Side-chain swaps in a minibinder against a putative Rpn family nuclease

The target is a protein from Oscillatoriales annotated as an Rpn family recombination-promoting nuclease/putative transposase, and the sequence used here may be just one domain of it. Its site is mostly helical, with nonpolar side chains toward the N-terminus and a mixture of charged and nonpolar ones farther along.

Target sequence: MLNLLETIVLAKLPQMSRQELEAMFGVDDLRKTRFAQELKLEAKLETVPQLLKEGFSVEKIANILQLNVEQVLQFINTLN

The binder has 71 residues in three helices and starts as: SLEELIEKAAEELVEESGGDEDDLIERYYEIRWYFEFVVKFSGGSRETLRTLLRIARRIYRIALKKLRERQ

The predicted pose of the binder on its target:
Amino acid sequence: MLNLLETIVLAKLPQMSRQELEAMFGVDDLRKTRFAQELKLEAKLETVPQLLKEGFSVEKIANILQLNVEQVLQFINTLN
Amino acid sequence: SLEELIEKAAEELVEESGGDEDDLIERYYEIRWYFEFVVKFSGGSRETLRTLLRIARRIYRIALKKLRERQ
């Protein structure tokens, strides 16, 4: 999987090299950094409006996204 | 080609998901997160990010179709 994603990225970001990408994501620390965790949370929350539109409950949405129900509710409150 | 990469990525996504649609959704968001992070790190444009996220969505939609066809 990762090699395919790298190839796709290099096609769209020609300023990057495969070595630079592998340095970013061959190190588990990037996945665990506070910054990476914040980006992952933001990406998960961006789907909440569409999942609500499809009729999923808040509890189901939280399970799908692996978030706390409170995190999902807090985000929903920001949409209002 | 890009289409071949997307198709192959969708096949690998299904294999990695183990036949579970909830796991497939989670792996799809991992791909989105990867593209978002790479674009931010590289200083890539919003247009490039939009293109990569569209590609991630295509991978997911194809993978979902493949998964459902196995059932």

Nothing here was measured: every structure and outcome comes from a structure prediction model. Each design is made from the running best and compared with it.

The first design is L5Y/I59Y. Binder Leu5 rests against target Thr7 and Ile8, while binder Ile59 only grazes Ile8. The pair scores far below the starting design. The model cannot place this binder reliably, so there are no new contacts to read. Two bulky rings near target Ile8 may cause crowding, but neither can be blamed individually.

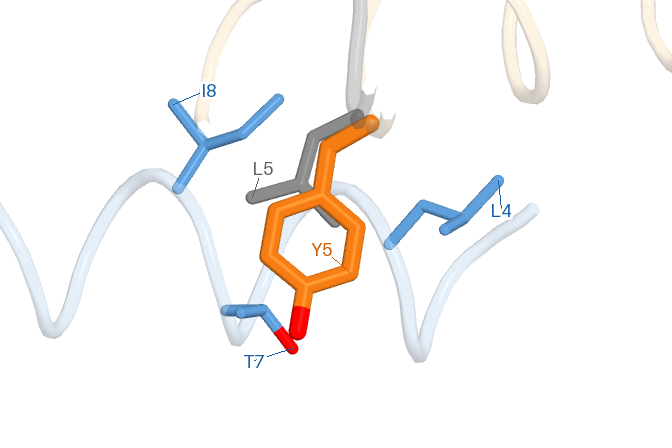
L5Y laid onto the earlier pose by target Leu4, Thr7 and Ile8, with the old side chain gray, the new one orange and target residues blue. Only one of the repeated predictions is pictured each time, with dashes for its possible hydrogen bonds; the description keeps to bonds found in a majority of the models.

E36K changes a binder glutamate on the second helix that lies close to the like-charged target Glu46. The calculation strongly favors it. Lys36 forms salt bridges with target Glu42 and Glu46 and lies against Leu39 and Ala43, while binder Ile25 and Tyr28 pick up target Leu51 and Thr47. Turning a repulsion into an attraction is the likely cause. This design becomes the running best.

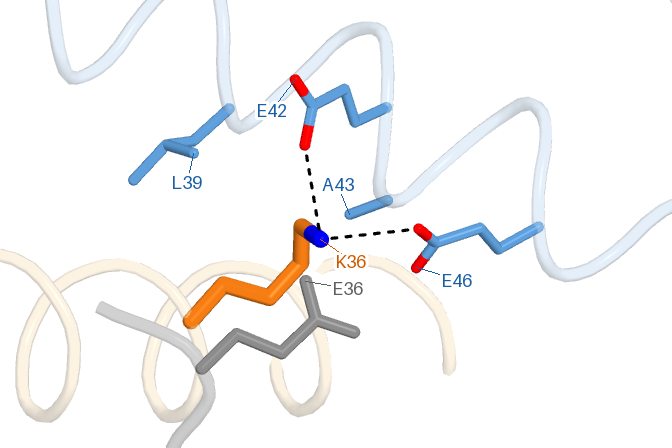
E36K with target Leu39, Glu42, Ala43 and Glu46.

L52K replaces a leucine on the binder's third helix that touches target Ile8 and Lys12. It scores below the running best. Lys52 finds no stable partner, the pose shifts, and binder Glu12 loses its hydrogen bond to the backbone of target Met1. A positive charge probably sits poorly between a nonpolar side chain and another lysine.

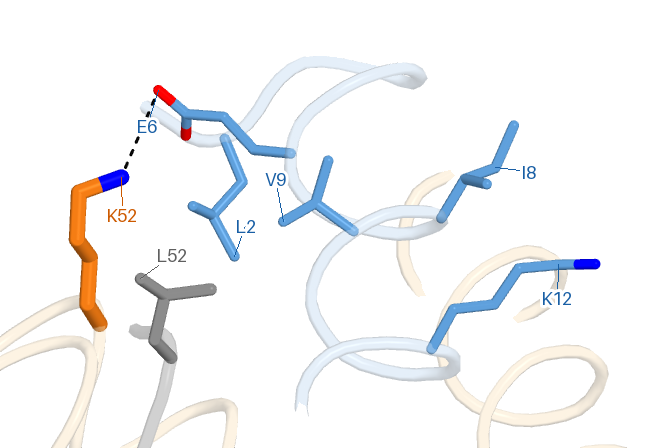
L52K with target Leu2, Glu6, Ile8, Val9 and Lys12.

In R32M, the binder arginine being swapped makes a salt bridge with target Glu46. The design is heavily disfavored. Methionine touches target Thr47 instead, and binder Asp22, Ile25 and Tyr28 lose contact with target Ile64, Leu51 and Thr47, respectively. Nonpolar contact seems a poor substitute for charge pairing at this acidic patch.

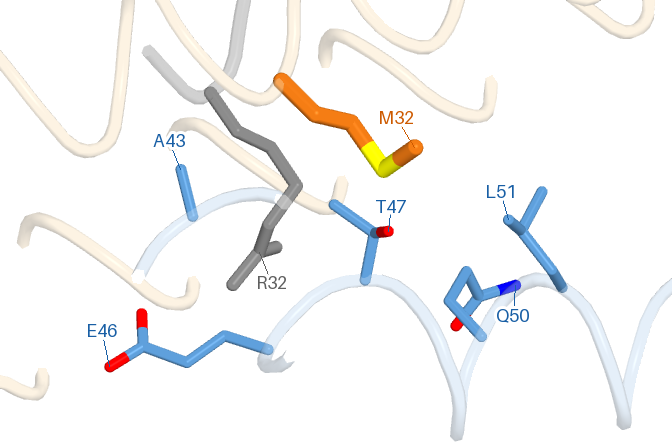
R32M with target Ala43, Glu46, Thr47, Gln50 and Leu51.

Y29R acts on a binder tyrosine that lies against target Lys44 and Leu65. The result scores far below the running best. Arginine still reaches Leu65 and adds Thr47, but it brings a positive charge close to Lys44, and neighboring binder residues let go of target Ile64. Repulsion and the loss of the ring may both contribute.

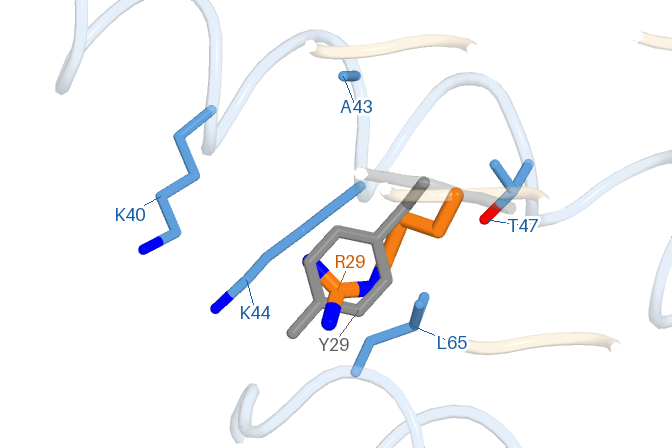
Y29R with target Lys40, Ala43, Lys44, Thr47 and Leu65.

F41E/L52V alters binder Phe41, which touches target Met24, Lys32 and Phe35, and binder Leu52, which touches Ile8 and Lys12. The calculation strongly disfavors the combination. Glu41 keeps only Met24, and Val52 only Lys12. Both swaps give up nonpolar surface, which plausibly explains the drop, though their shares cannot be separated.

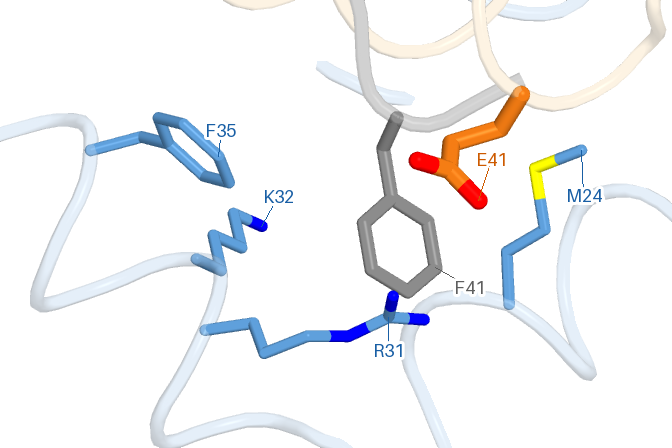
F41E with target Met24, Arg31, Lys32 and Phe35.

Y29F/I31V removes the hydroxyl from binder Tyr29, beside target Lys44 and Leu65, and shortens binder Ile31, which meets target Leu5. This design scores below the running best. Phe29 keeps Lys44 but exchanges Leu65 for Lys40, while Val31 still reaches Leu5. The lost Leu65 contact could matter, as could the smaller side chain at 31.

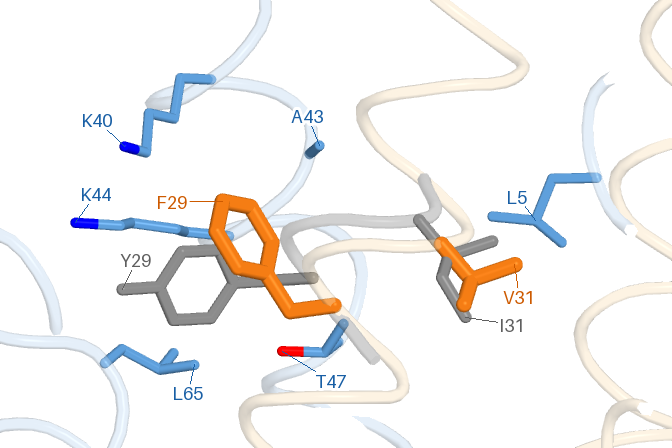
Y29F/I31V with target Leu5, Lys40, Ala43, Lys44, Thr47 and Leu65.

I25L moves the branch point of a binder side chain that sits among target Leu51, Phe56 and Ile64. It scores far below the running best. Leucine retains Leu51 and Ile64 but misses Phe56, and binder Tyr60 and Leu64 come away from target Gln50 and Glu54. Because the two residues are isomers, this pocket appears to be selective for shape.

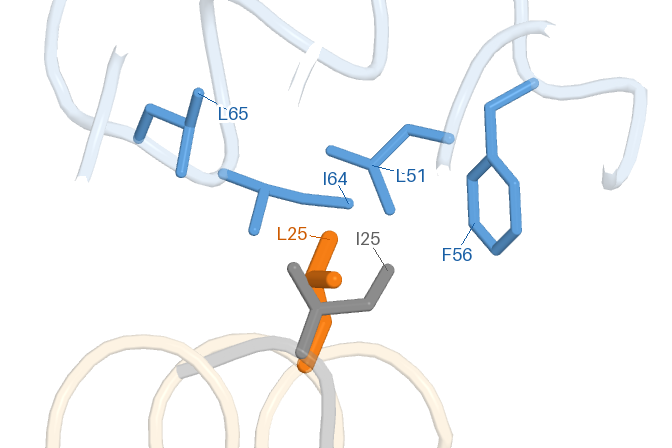
I25L with target Leu51, Phe56, Ile64 and Leu65.

I59F enlarges a binder residue that only brushes target Leu5 and Ile8. The swap is strongly disfavored. The ring reaches target Met1, but binder Leu5, Lys36 and Phe41 lose target Thr7, Leu39 and Lys32, respectively. An aromatic side chain may be too large here, which would also fit the earlier design containing I59Y.

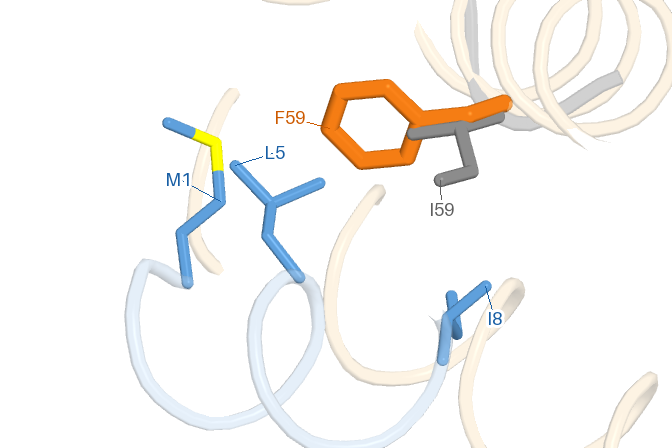
I59F with target Met1, Leu5 and Ile8.

S42I swaps a small polar binder residue that touches target Met16. The design scores far below the running best. Isoleucine keeps Met16 and adds target Leu13, yet binder Lys36 slips off target Leu39 and Ala43. The local contacts do not explain so large a drop, though a branched residue might disturb the end of the second helix.

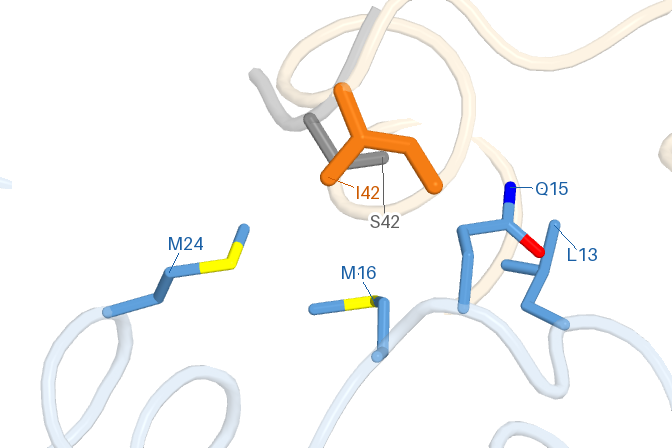
S42I with target Leu13, Gln15, Met16 and Met24.

L2I changes a leucine near the binder's N-terminus that contacts target Ile8. It scores about level with the running best. Isoleucine holds Ile8 and also reaches target Lys12, suggesting that this peripheral position accepts either shape. The swap is not carried forward.

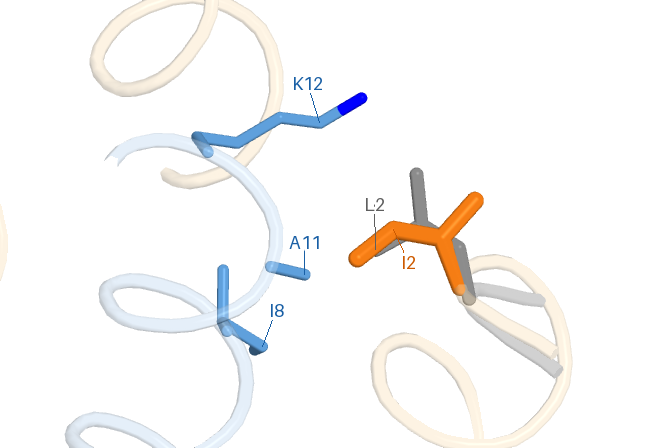
L2I with target Ile8, Ala11 and Lys12.

Y29F/K36Y involves binder Tyr29, against target Lys44 and Leu65, and binder Lys36, which bridges to Glu42 and Glu46 and touches Leu39 and Ala43. The pair is heavily disfavored by the calculation. Phe29 again leaves Leu65. Tyr36 hydrogen-bonds to Glu46 but cannot form salt bridges, and binder Trp33 loses its hydrogen bond to the backbone of target Ala36. Removing the charge is a likely cost, although neither swap is tested alone.

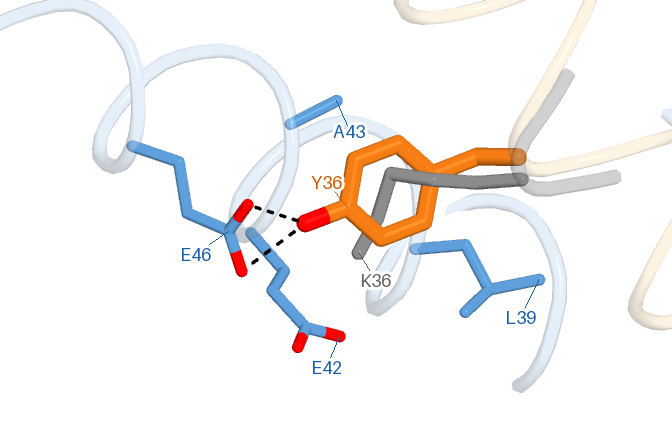
K36Y with target Leu39, Glu42, Ala43 and Glu46.

F37Y adds a hydroxyl to a binder ring that lies against target Phe25, Ala36 and Leu39. It scores far below the running best. Tyrosine keeps Phe25 and Leu39 but loses Ala36, and binder Asp22, Ile25 and Tyr28 each give up a contact farther along the site. These nonpolar surroundings probably offer the hydroxyl no partner.

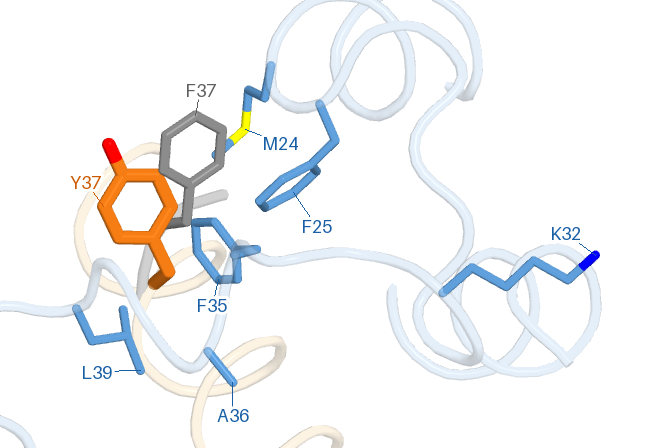
F37Y with target Met24, Phe25, Lys32, Phe35, Ala36 and Leu39.

L52I puts an isomer in place of binder Leu52, next to target Ile8 and Lys12. The calculation strongly disfavors it. No dependable binding arrangement emerges, so contacts cannot supply a reason. With lysine also disfavored, and valine as part of a pair, the position seems to need leucine's shape as well as its nonpolar character.

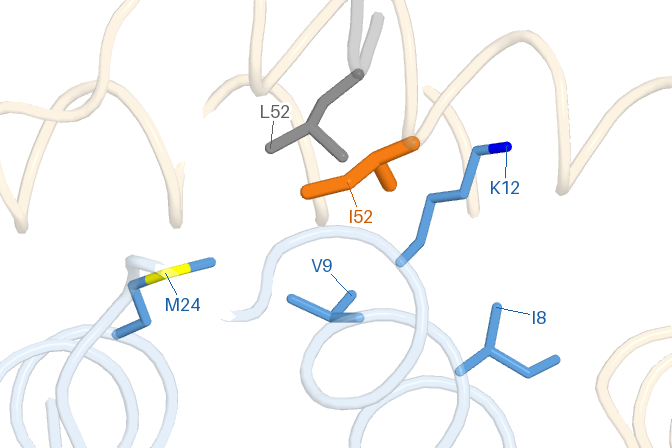
L52I with target Ile8, Val9, Lys12 and Met24.

Y34F/T51E changes binder Tyr34, which touches target Leu2, Leu5 and Phe25, and binder Thr51, which touches target Lys12. The design scores above the running best. Phe34 keeps the tyrosine's partners and adds Glu6 and Val9, while Glu51 forms a salt bridge with Lys12. Shedding a hydroxyl in a nonpolar pocket and pairing a charge could each help, and the gain cannot be assigned to either. Both join E36K in the new running best.

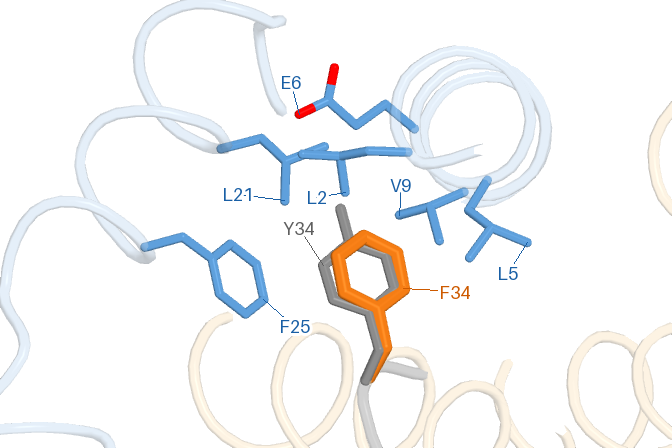
Y34F with target Leu2, Leu5, Glu6, Val9, Leu21 and Phe25.

K8E reverses the charge of a residue on the binder's first helix that leans on target Leu4. It is favored by the calculation. Glu8 touches the same leucine and makes no salt bridge with the target, so its own contacts leave the gain unexplained. Elsewhere, binder Glu21, Ile25 and Tyr29 gain target Phe56, Leu65 and Lys40, respectively, while binder Tyr60 loses Glu54. The running best now includes K8E.

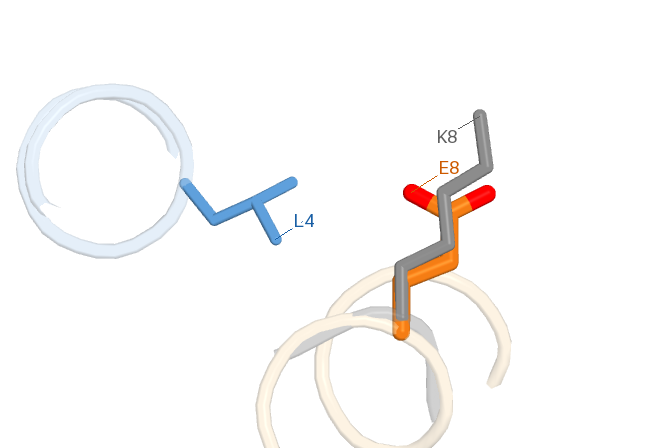
K8E with target Leu4.

Y29L/K36E replaces binder Tyr29, now against target Lys40, Lys44 and Leu65, and binder Lys36, still paired with Glu42 and Glu46. Together the swaps score far below the running best. Leu29 touches only Ala43 and Lys44, and Glu36 again faces the like charge of Glu46. The earlier single swap at 36 suggests that this repulsion is costly, while the effect of Leu29 is not isolated.

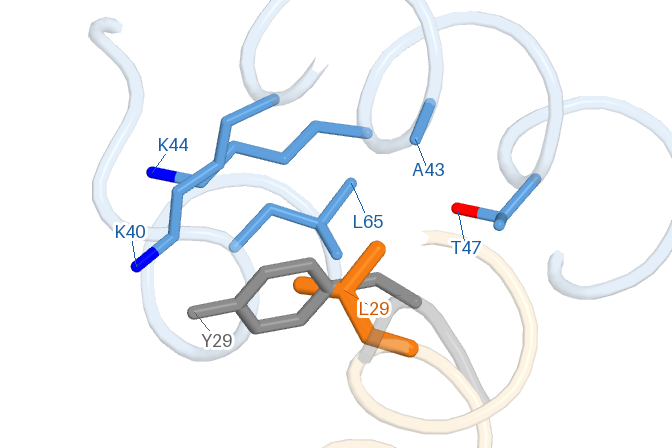
Y29L with target Lys40, Ala43, Lys44, Thr47 and Leu65.

F37Y is applied to the current running best, where binder Phe37 contacts target Met24, Phe25, Phe35, Ala36 and Leu39. The design is strongly disfavored. Tyrosine loses Met24 and Ala36, and binder Phe34 loses target Val9. The same outcome in two backgrounds supports the inference that this pocket does not accommodate a hydroxyl.

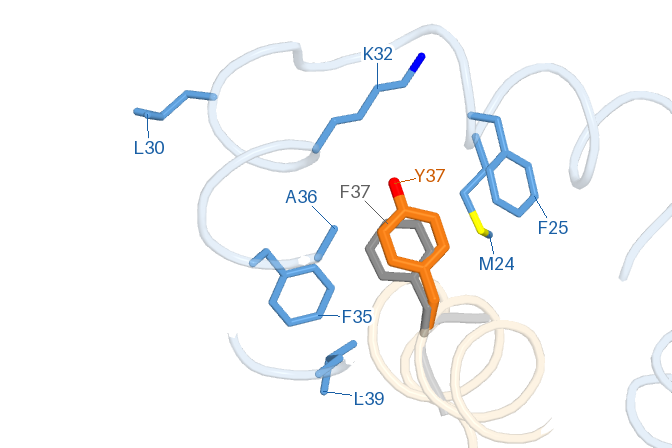
F37Y with target Met24, Phe25, Leu30, Lys32, Phe35, Ala36 and Leu39.

The best design overall is K8E/Y34F/E36K/T51E. It scores far above the starting design, and its interface is predicted with confidence.

Final sequence: SLEELIEEAAEELVEESGGDEDDLIERYYEIRWFFKFVVKFSGGSRETLRELLRIARRIYRIALKKLRERQ

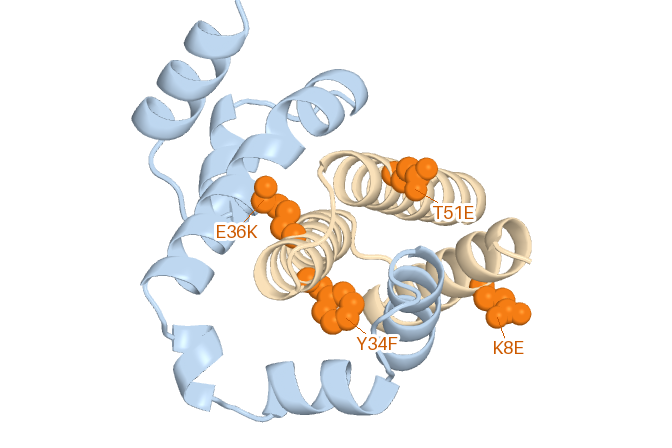
The final complex, with the target pale blue, the binder pale orange and the side chains that differ from the start as orange spheres.

The predictions favor a binder whose second helix lays nonpolar side chains across target Leu5, Val9, Met24, Phe25, Phe35 and Leu39. Binder position 37 is best as phenylalanine, and the best design also has phenylalanine at 34 and 41, though those positions change only in paired swaps. Binder Ile25 suits the pocket around target Leu51, Phe56 and Ile64, and binder Leu52 suits the surface at target Ile8 and Lys12. Tyr29 remains the preferred binder residue beside target Lys44 and Leu65.

Around this core, the predictions favor complementary charge. Binder Arg32 and Lys36 answer the acidic patch at target Glu42 and Glu46, with Lys36 giving the largest gain. Binder Glu51 pairs with target Lys12, although its benefit is seen only together with Phe34, and binder Glu8 is favored for reasons that remain unclear.

The calculation disfavors an acid facing target Glu46, a base at binder 29 or 52, a hydroxyl on the ring at 37, an aromatic at 59 and isoleucine at 42. Exchanging leucine and isoleucine is tolerated at binder position 2 but carries a large predicted cost at 25 and 52, where the exact shape appears to matter.